# Tuning a minibinder against a CsbD-like protein

The target was a bacterial CsbD-like domain-containing protein, and the starting design was a minibinder of 86 residues.

Target sequence: MNWDRIEGNWKQFTGEAQAQWGKLTNDDLDVVAGNREKLVGKIQERYGKERDEAERDVDTWMSRMN

Starting design: SAEEKLARLKELVKEARKYAEKVDELYEKGLITEKEDEEVYNALVEFMKNNIKARFSLKVPLAKVERLLEKAKKLVEKLIKKAEAQ

This is the structural model for those sequences.
């Protein structure tokens, strides 16, 4: 076992975020850095959504990953 | 707070890495089996997936992520004891 195989789960997550949120750039996802509030903010910025709407979109996406 | 949760989640990853490195050492020395190595790997993958989800979802509480790491640590501690007895 090595850590790189375990850490690959993080790279898979960022790829899924880009697939879901196609307007998010690689730089956007770096800024987000696993922070929900920053993700919501980037969705608002790129998609022109109200905060409540962007929060619901994040919650819906996360529920599909369960 | 959400900021405290995120900081804790990052610290748990650093701790998990240390345990993963220990298991890798035991495996490379031939002190544990491939099946034992894989069991820890699967526990750490489950931990990592939930650690990531907890950063974005209120439905994954910090306590769940902490328990998943404790499960992996217990597996590693048993393997360390086994290796020391050889």
């Amino acid at each position: 076992m090595n850590w790189d195989r375990i850490e690959g789960n993080w790279k898979q997550f960022t790829g899924e975020a880009q697939a879901q949120w196609g307007k998010l750039t690689n730089d956007d996802l770096d800024v987000v850095a696993g922070n929900r509030e920053k993700l919501v903010g980037k969705i608002q910025e790129r998609y022109g959504k109200e905060r409540d709407e962007a929060e619901r979109d994040v919650d819906t996406w996360m529920s599909r990953m369960n | 707070s959400a900021e405290e949760k995120l900081a804790r989640l990052k610290e748990l990853v650093k701790e998990a890495r240390k345990y993963a490195e220990k298991v890798d050492e035991l495996y490379e020395k031939g002190l544990i089996t491939e099946k034992e190595d894989e069991e820890v790997y699967n526990a750490l993958v489950e931990f990592m997936k939930n650690n990531i989800k907890a950063r974005f979802s209120l439905k994954v509480p910090l306590a769940k992520v902490e328990r998943l790491l404790e499960k992996a640590k217990k597996l590693v501690e048993k393997l360390i004891k086994k290796a020391e007895a050889q």

Nothing here was measured: every structure and every effect on binding is a prediction.

The binder met the target with two helices. The first lay against the target's Met1 and Trp3. The second ran from the target's Met1 past its Ile6, Asn9 and Trp10, and near the end of that helix the binder's Phe56 sat among target residues including Phe13, Leu39 and Met62. All mutations below were in the binder, and each round began from the current lead, the best design up to that point.

Round 1. The first mutations were p.Arg55Phe and p.Phe56Leu. Arg55 had rested on the target's Trp10 and Gly34, beside the largely hydrophobic pocket holding Phe56. With both changes, engagement was predicted to be impaired, and the starting design stayed. The variant could not be placed reliably. Leucine may have filled the pocket less well, but neither mutation was tested alone.

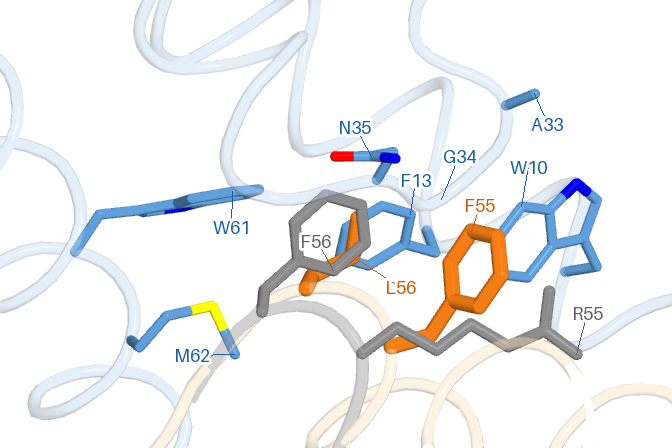
Mutations p.Arg55Phe and p.Phe56Leu overlaid on the earlier pose near target Trp10, Phe13 and Met62, with old side chains gray, new ones orange and target residues blue. Throughout, dashed lines are the polar contacts of just the one model drawn; the text goes by what most predictions agree on, which may be fewer bonds.

Round 2. Next, p.Val13His and p.Phe56His changed a first-helix contact with the target's Trp3 and the pocket residue. The verdict: probably a far worse binder. No trustworthy arrangement emerged, though the smaller, more polar histidine ring plausibly suited the greasy pocket poorly.

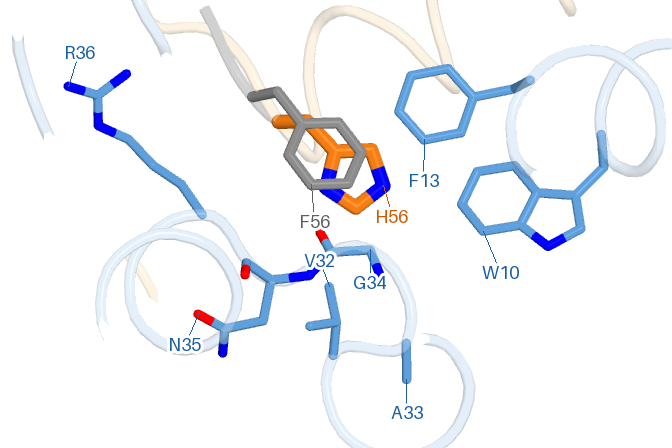
Mutation p.Phe56His overlaid on the earlier pose, with target Trp10, Phe13 and Val32.

Round 3. In the second helix, p.Met48Phe altered a contact with the target's Trp3 and Ile6, while p.Lys53Thr replaced a lysine that touched the target's Met62 and hydrogen-bonded to the backbone of its Met65. For the modelled complex, the pair reduced affinity. The binding geometry was uncertain, so neither the rigid ring nor the shorter threonine could be singled out.

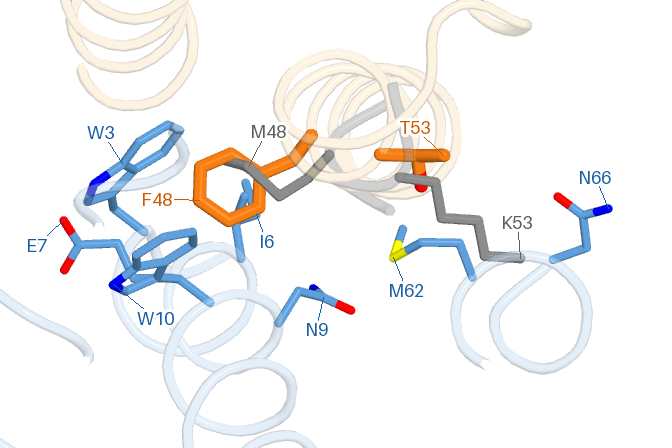
Mutations p.Met48Phe and p.Lys53Thr, with target Trp3, Ile6 and Met62.

Round 4. The mutation p.Lys49Pro replaced a second-helix residue that leaned on the target's Asn9. Its predicted consequence was much weaker binding, with no dependable placement. Proline lacks the backbone hydrogen that a helix needs, so it probably distorted a stretch carrying many contacts.

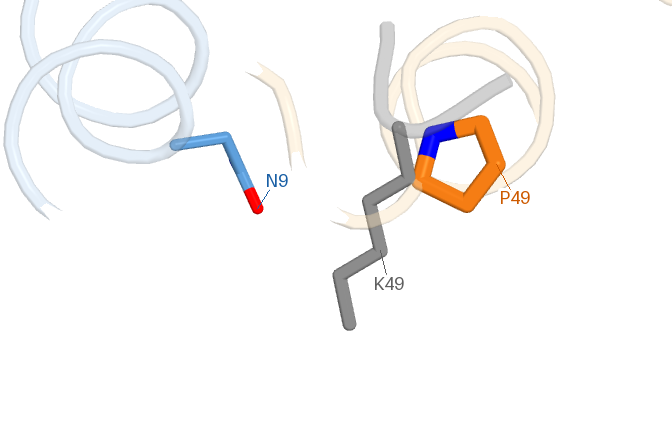
Mutation p.Lys49Pro overlaid on the earlier pose beside target Asn9.

Round 5. With p.Leu44Glu, a charge replaced a second-helix leucine lying against the target's Met1 and Ile6. Engagement was expected to be roughly preserved, and the mutation was not kept. Glu44 still touched Ile6 but lost Met1. Its carbon stem may have supplied enough packing at this spot.

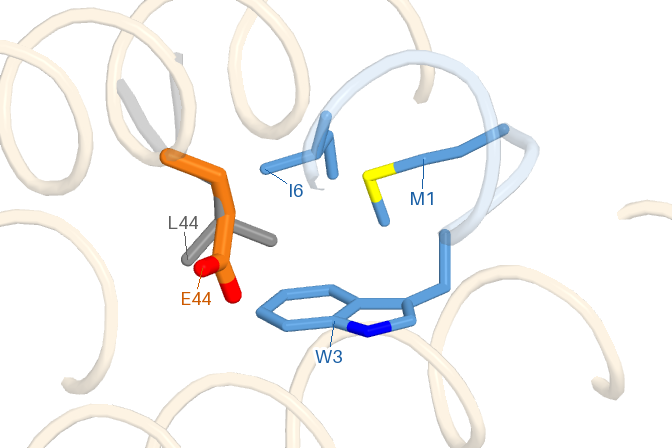
Mutation p.Leu44Glu, with target Met1, Trp3 and Ile6.

Round 6. Together, p.Arg17Glu and p.Arg55Val removed two arginines, the first lying on the target's Trp3 and the second on its Trp10 and Gly34. The computed assessment: a worse binder. The variant had no well-defined position on the target. Arginine can lie flat against tryptophan, and losing either such contact might have mattered.

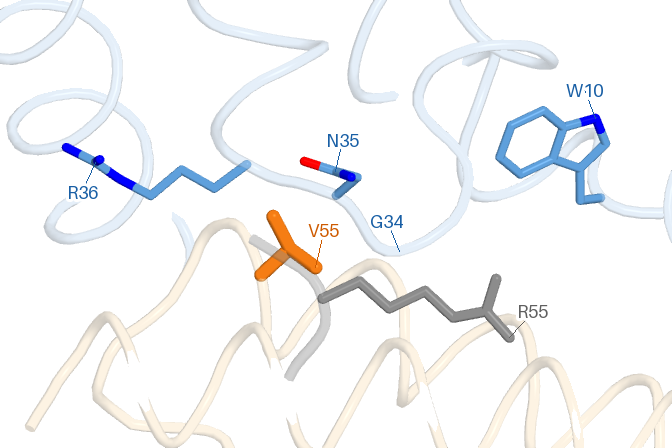
Mutation p.Arg55Val, with target Trp10 and Gly34.

Round 7. The mutations p.Phe47Trp, in the second helix, and p.Leu58Tyr, in the following loop, changed residues with no consistent target contact. In the complex, this variant was predicted to enhance affinity, and it became the current lead. Tyr58 packed against and hydrogen-bonded to the target's Arg36, Trp47 grazed the target's Trp3, and the binder's Met48 reached the target's Asn9. The tyrosine's ring and hydroxyl offered a plausible explanation, although the two mutations were never separated.

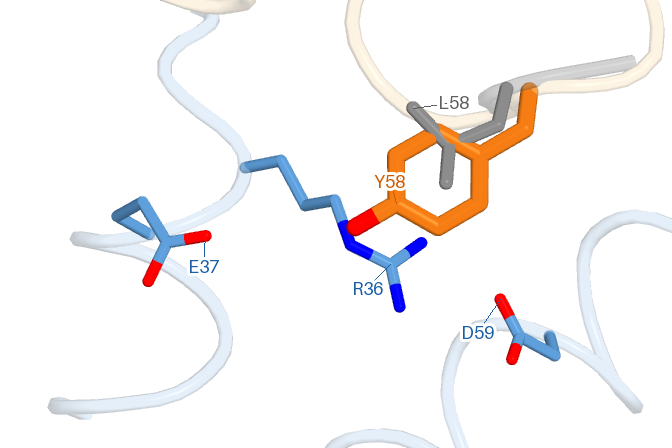
Mutation p.Leu58Tyr, with target Arg36, Glu37 and Asp59.

Round 8. In the first helix, p.Ala16Glu replaced a small residue tucked against the target's Trp3. As a result, modelled binding worsened sharply, and no reliable complex was found. There was probably little room beside that ring for a longer, charged side chain.

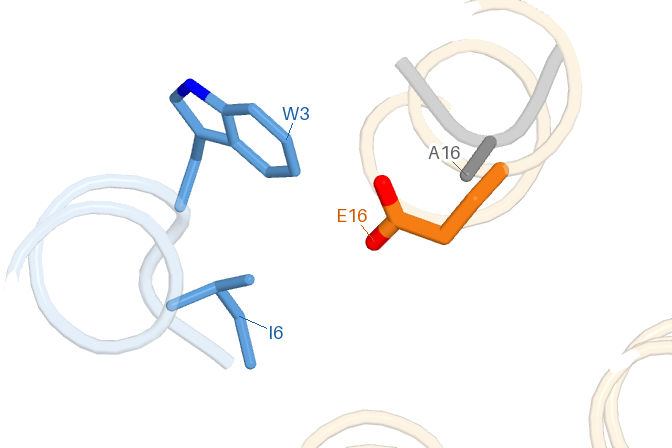
Mutation p.Ala16Glu, with target Trp3 and Ile6.

Round 9. This round paired p.Ala20Glu, at a first-helix contact with the target's Met1 and Trp3, with p.Phe56Tyr in the pocket. A binder carrying both was predicted to engage less well. Glu20 hydrogen-bonded to the target's backbone at Trp3, and Tyr56 did so at Gly34. However, the ring lost the target's Phe13, the binder's Asp24 left Met1, and its Met48 and Ile52 left the target's Asn9. The new bonds, and extra contacts from the binder's Lys53, apparently did not repay the lost packing.

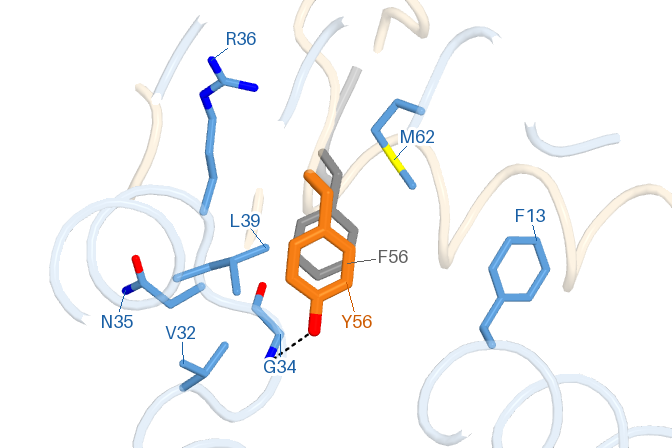
Mutation p.Phe56Tyr, with target Phe13, Gly34, Leu39 and Met62.

Round 10. The mutations p.Val13Glu and p.Ala20Ser made two first-helix positions polar. Both old residues had touched the target's Trp3, and Ala20 also its Met1. The prediction: a far better binder, which became the current lead. Glu13 hydrogen-bonded to the target's Trp10, while Ser20 only brushed the target's N-terminal residues. The binder's Trp47 settled onto Trp3, and its Phe56 regained Trp10. A carboxylate is a good partner for the NH of a tryptophan ring, but serine may have shared the credit.

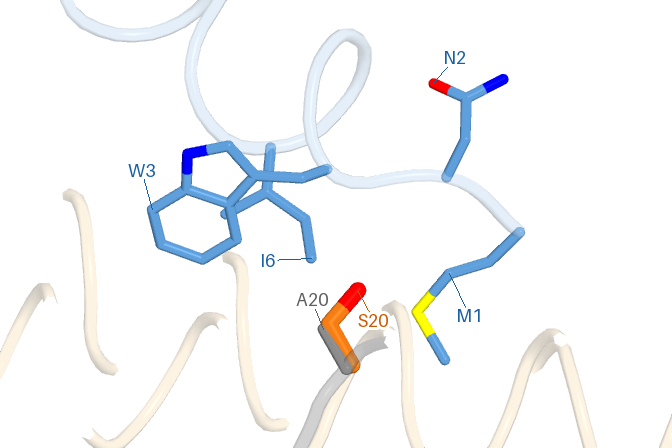
Mutation p.Ala20Ser, with target Met1, Asn2, Trp3 and Ile6.

Round 11. Here p.Glu13Asp shortened the side chain bonded to the target's Trp10, and p.Arg17Ala trimmed one resting on its Trp3. For the complex, this was a large loss of computed affinity. Asp13 lost the hydrogen bond and only skimmed Trp3, Ala17 still touched Trp3, and the binder's Asp24 lost the target's Met1. Aspartate was probably too short to reach Trp10, though removing the arginine could also have hurt.

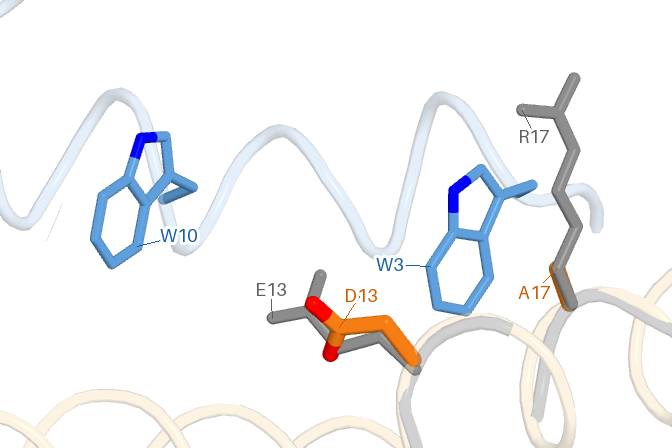
Mutations p.Glu13Asp and p.Arg17Ala, with target Trp3 and Trp10.

Round 12. The pair p.Ser20Asp and p.Arg55Gln changed a light contact with the target's N-terminal residues and a contact with its Trp10 and Gly34. Their joint effect was much poorer predicted binding, without a credible placement. Crowding a charge in at position 20 would fit round 9 too, but both rounds included a second mutation.

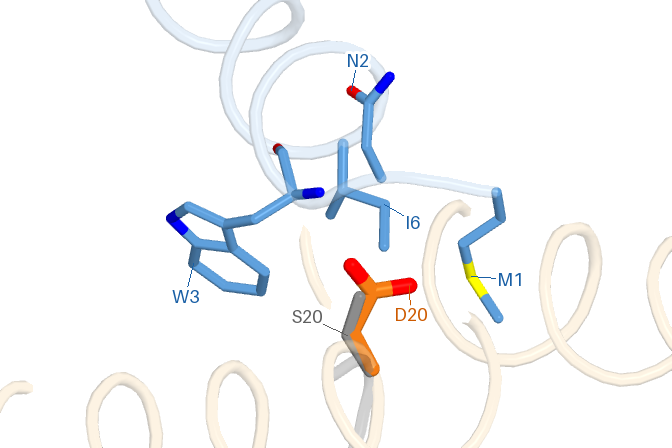
Mutation p.Ser20Asp overlaid on the earlier pose, with target Met1, Asn2 and Trp3.

Round 13. On its own, p.Arg55His replaced the arginine lying on the target's Trp10 and Gly34. With this change, engagement was expected to be enhanced, and the variant became the current lead. His55 touched the same residues, so the contacts did not explain the gain. A compact, polar ring may have suited the site. Phenylalanine, valine and glutamine had been tried here only alongside other mutations.

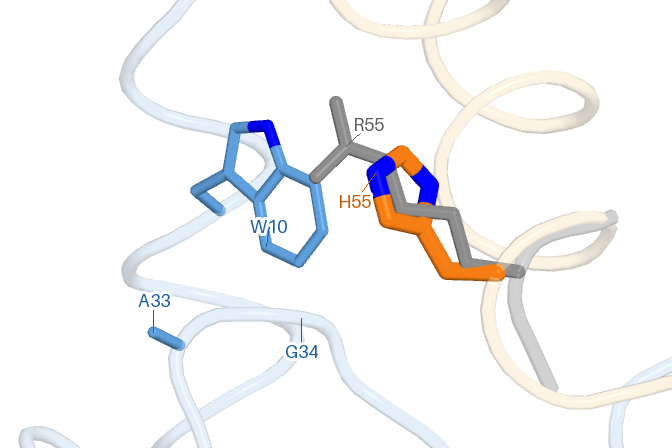
Mutation p.Arg55His, with target Trp10, Ala33 and Gly34.

Round 14. Next, p.Asp24Glu lengthened a first-helix residue hydrogen-bonded to the backbone of the target's Met1, and p.Phe56Glu replaced the ring in the pocket. The computed verdict: a far worse binder. Its position was unresolved, but burying a charge among hydrophobic residues was the likeliest cost.

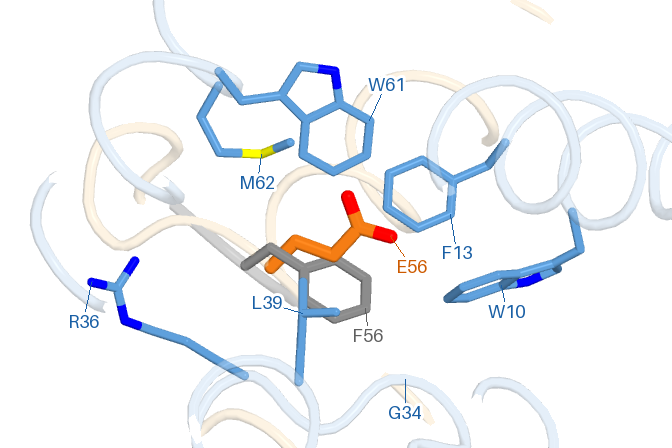
Mutation p.Phe56Glu overlaid on the earlier pose, with target Trp10, Phe13 and Leu39.

Round 15. The mutations p.Phe56Leu and p.Tyr58Asp exchanged the pocket residue and the loop partner of the target's Arg36. This variant was modelled as strongly affinity-reducing, with no convincing fit to the target. Aspartate can pair with arginine in principle, but the loss of two aromatic surfaces probably outweighed any such attraction.

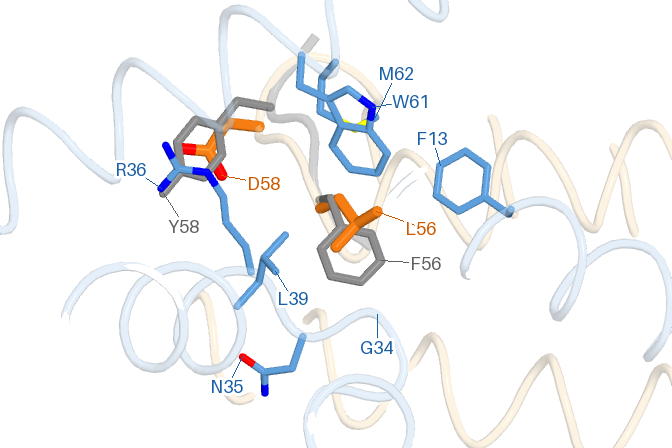
Mutations p.Phe56Leu and p.Tyr58Asp, with target Phe13, Arg36 and Met62.

Round 16. With p.Glu13Leu, a hydrophobic residue replaced a glutamate that bonded to the target's Trp10 but also sat near the like charge of its Glu7. The consequence was a steep fall in predicted binding, and the current lead stood. Leu13 rested on the target's Trp3, the hydrogen bond disappeared, and the binder's Met48 lost Trp10. Together with round 11, this suggested that the bond was worth more than relief from the nearby charge.

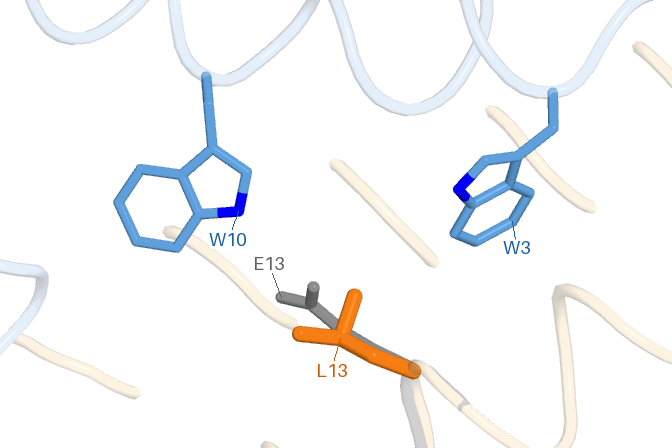
Mutation p.Glu13Leu, with target Trp3 and Trp10.

The best design overall came from round 13 and carried p.Val13Glu, p.Ala20Ser, p.Phe47Trp, p.Arg55His and p.Leu58Tyr. It was predicted to bind far better than the start, with a confidently modelled interface.

Final design: SAEEKLARLKELEKEARKYSEKVDELYEKGLITEKEDEEVYNALVEWMKNNIKAHFSYKVPLAKVERLLEKAKKLVEKLIKKAEAQ

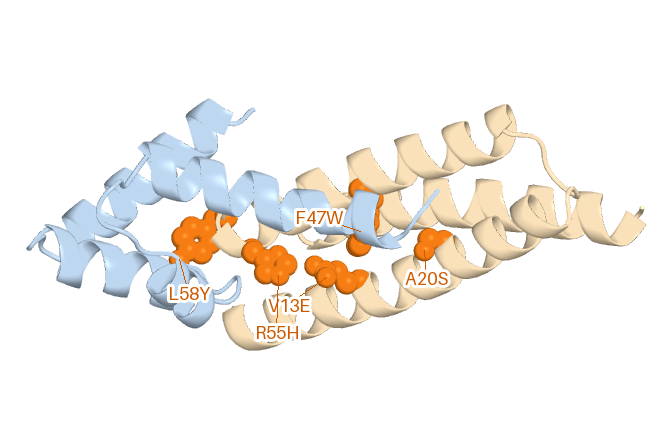
The whole final complex, with the target pale blue, the binder pale orange and side chains that differ from the start as orange spheres.

The predictions favored a binder that surrounded the target's Trp3 and Trp10 and filled the pocket beside Trp10. That meant phenylalanine at binder position 56: every variant replacing it fared worse, although each carried another mutation. Around Trp10, they favored a glutamate at 13, long enough to hydrogen-bond, and a histidine at 55. Around Trp3, the preferred designs had small residues at 16 and 20, with arginine at 17 and methionine at 48. Tryptophan at 47 and tyrosine at 58 helped as a pair, the latter reaching the target's Arg36.

The predictions argued against proline within the second helix, glutamate at 16 and leucine at 13. Less certainly, they disfavored acids at 20, a shorter acid at 13, and smaller or more polar residues at 56. The effect of charge depended on its location: glutamate was favored at 13, tolerated at 44 and costly at 16.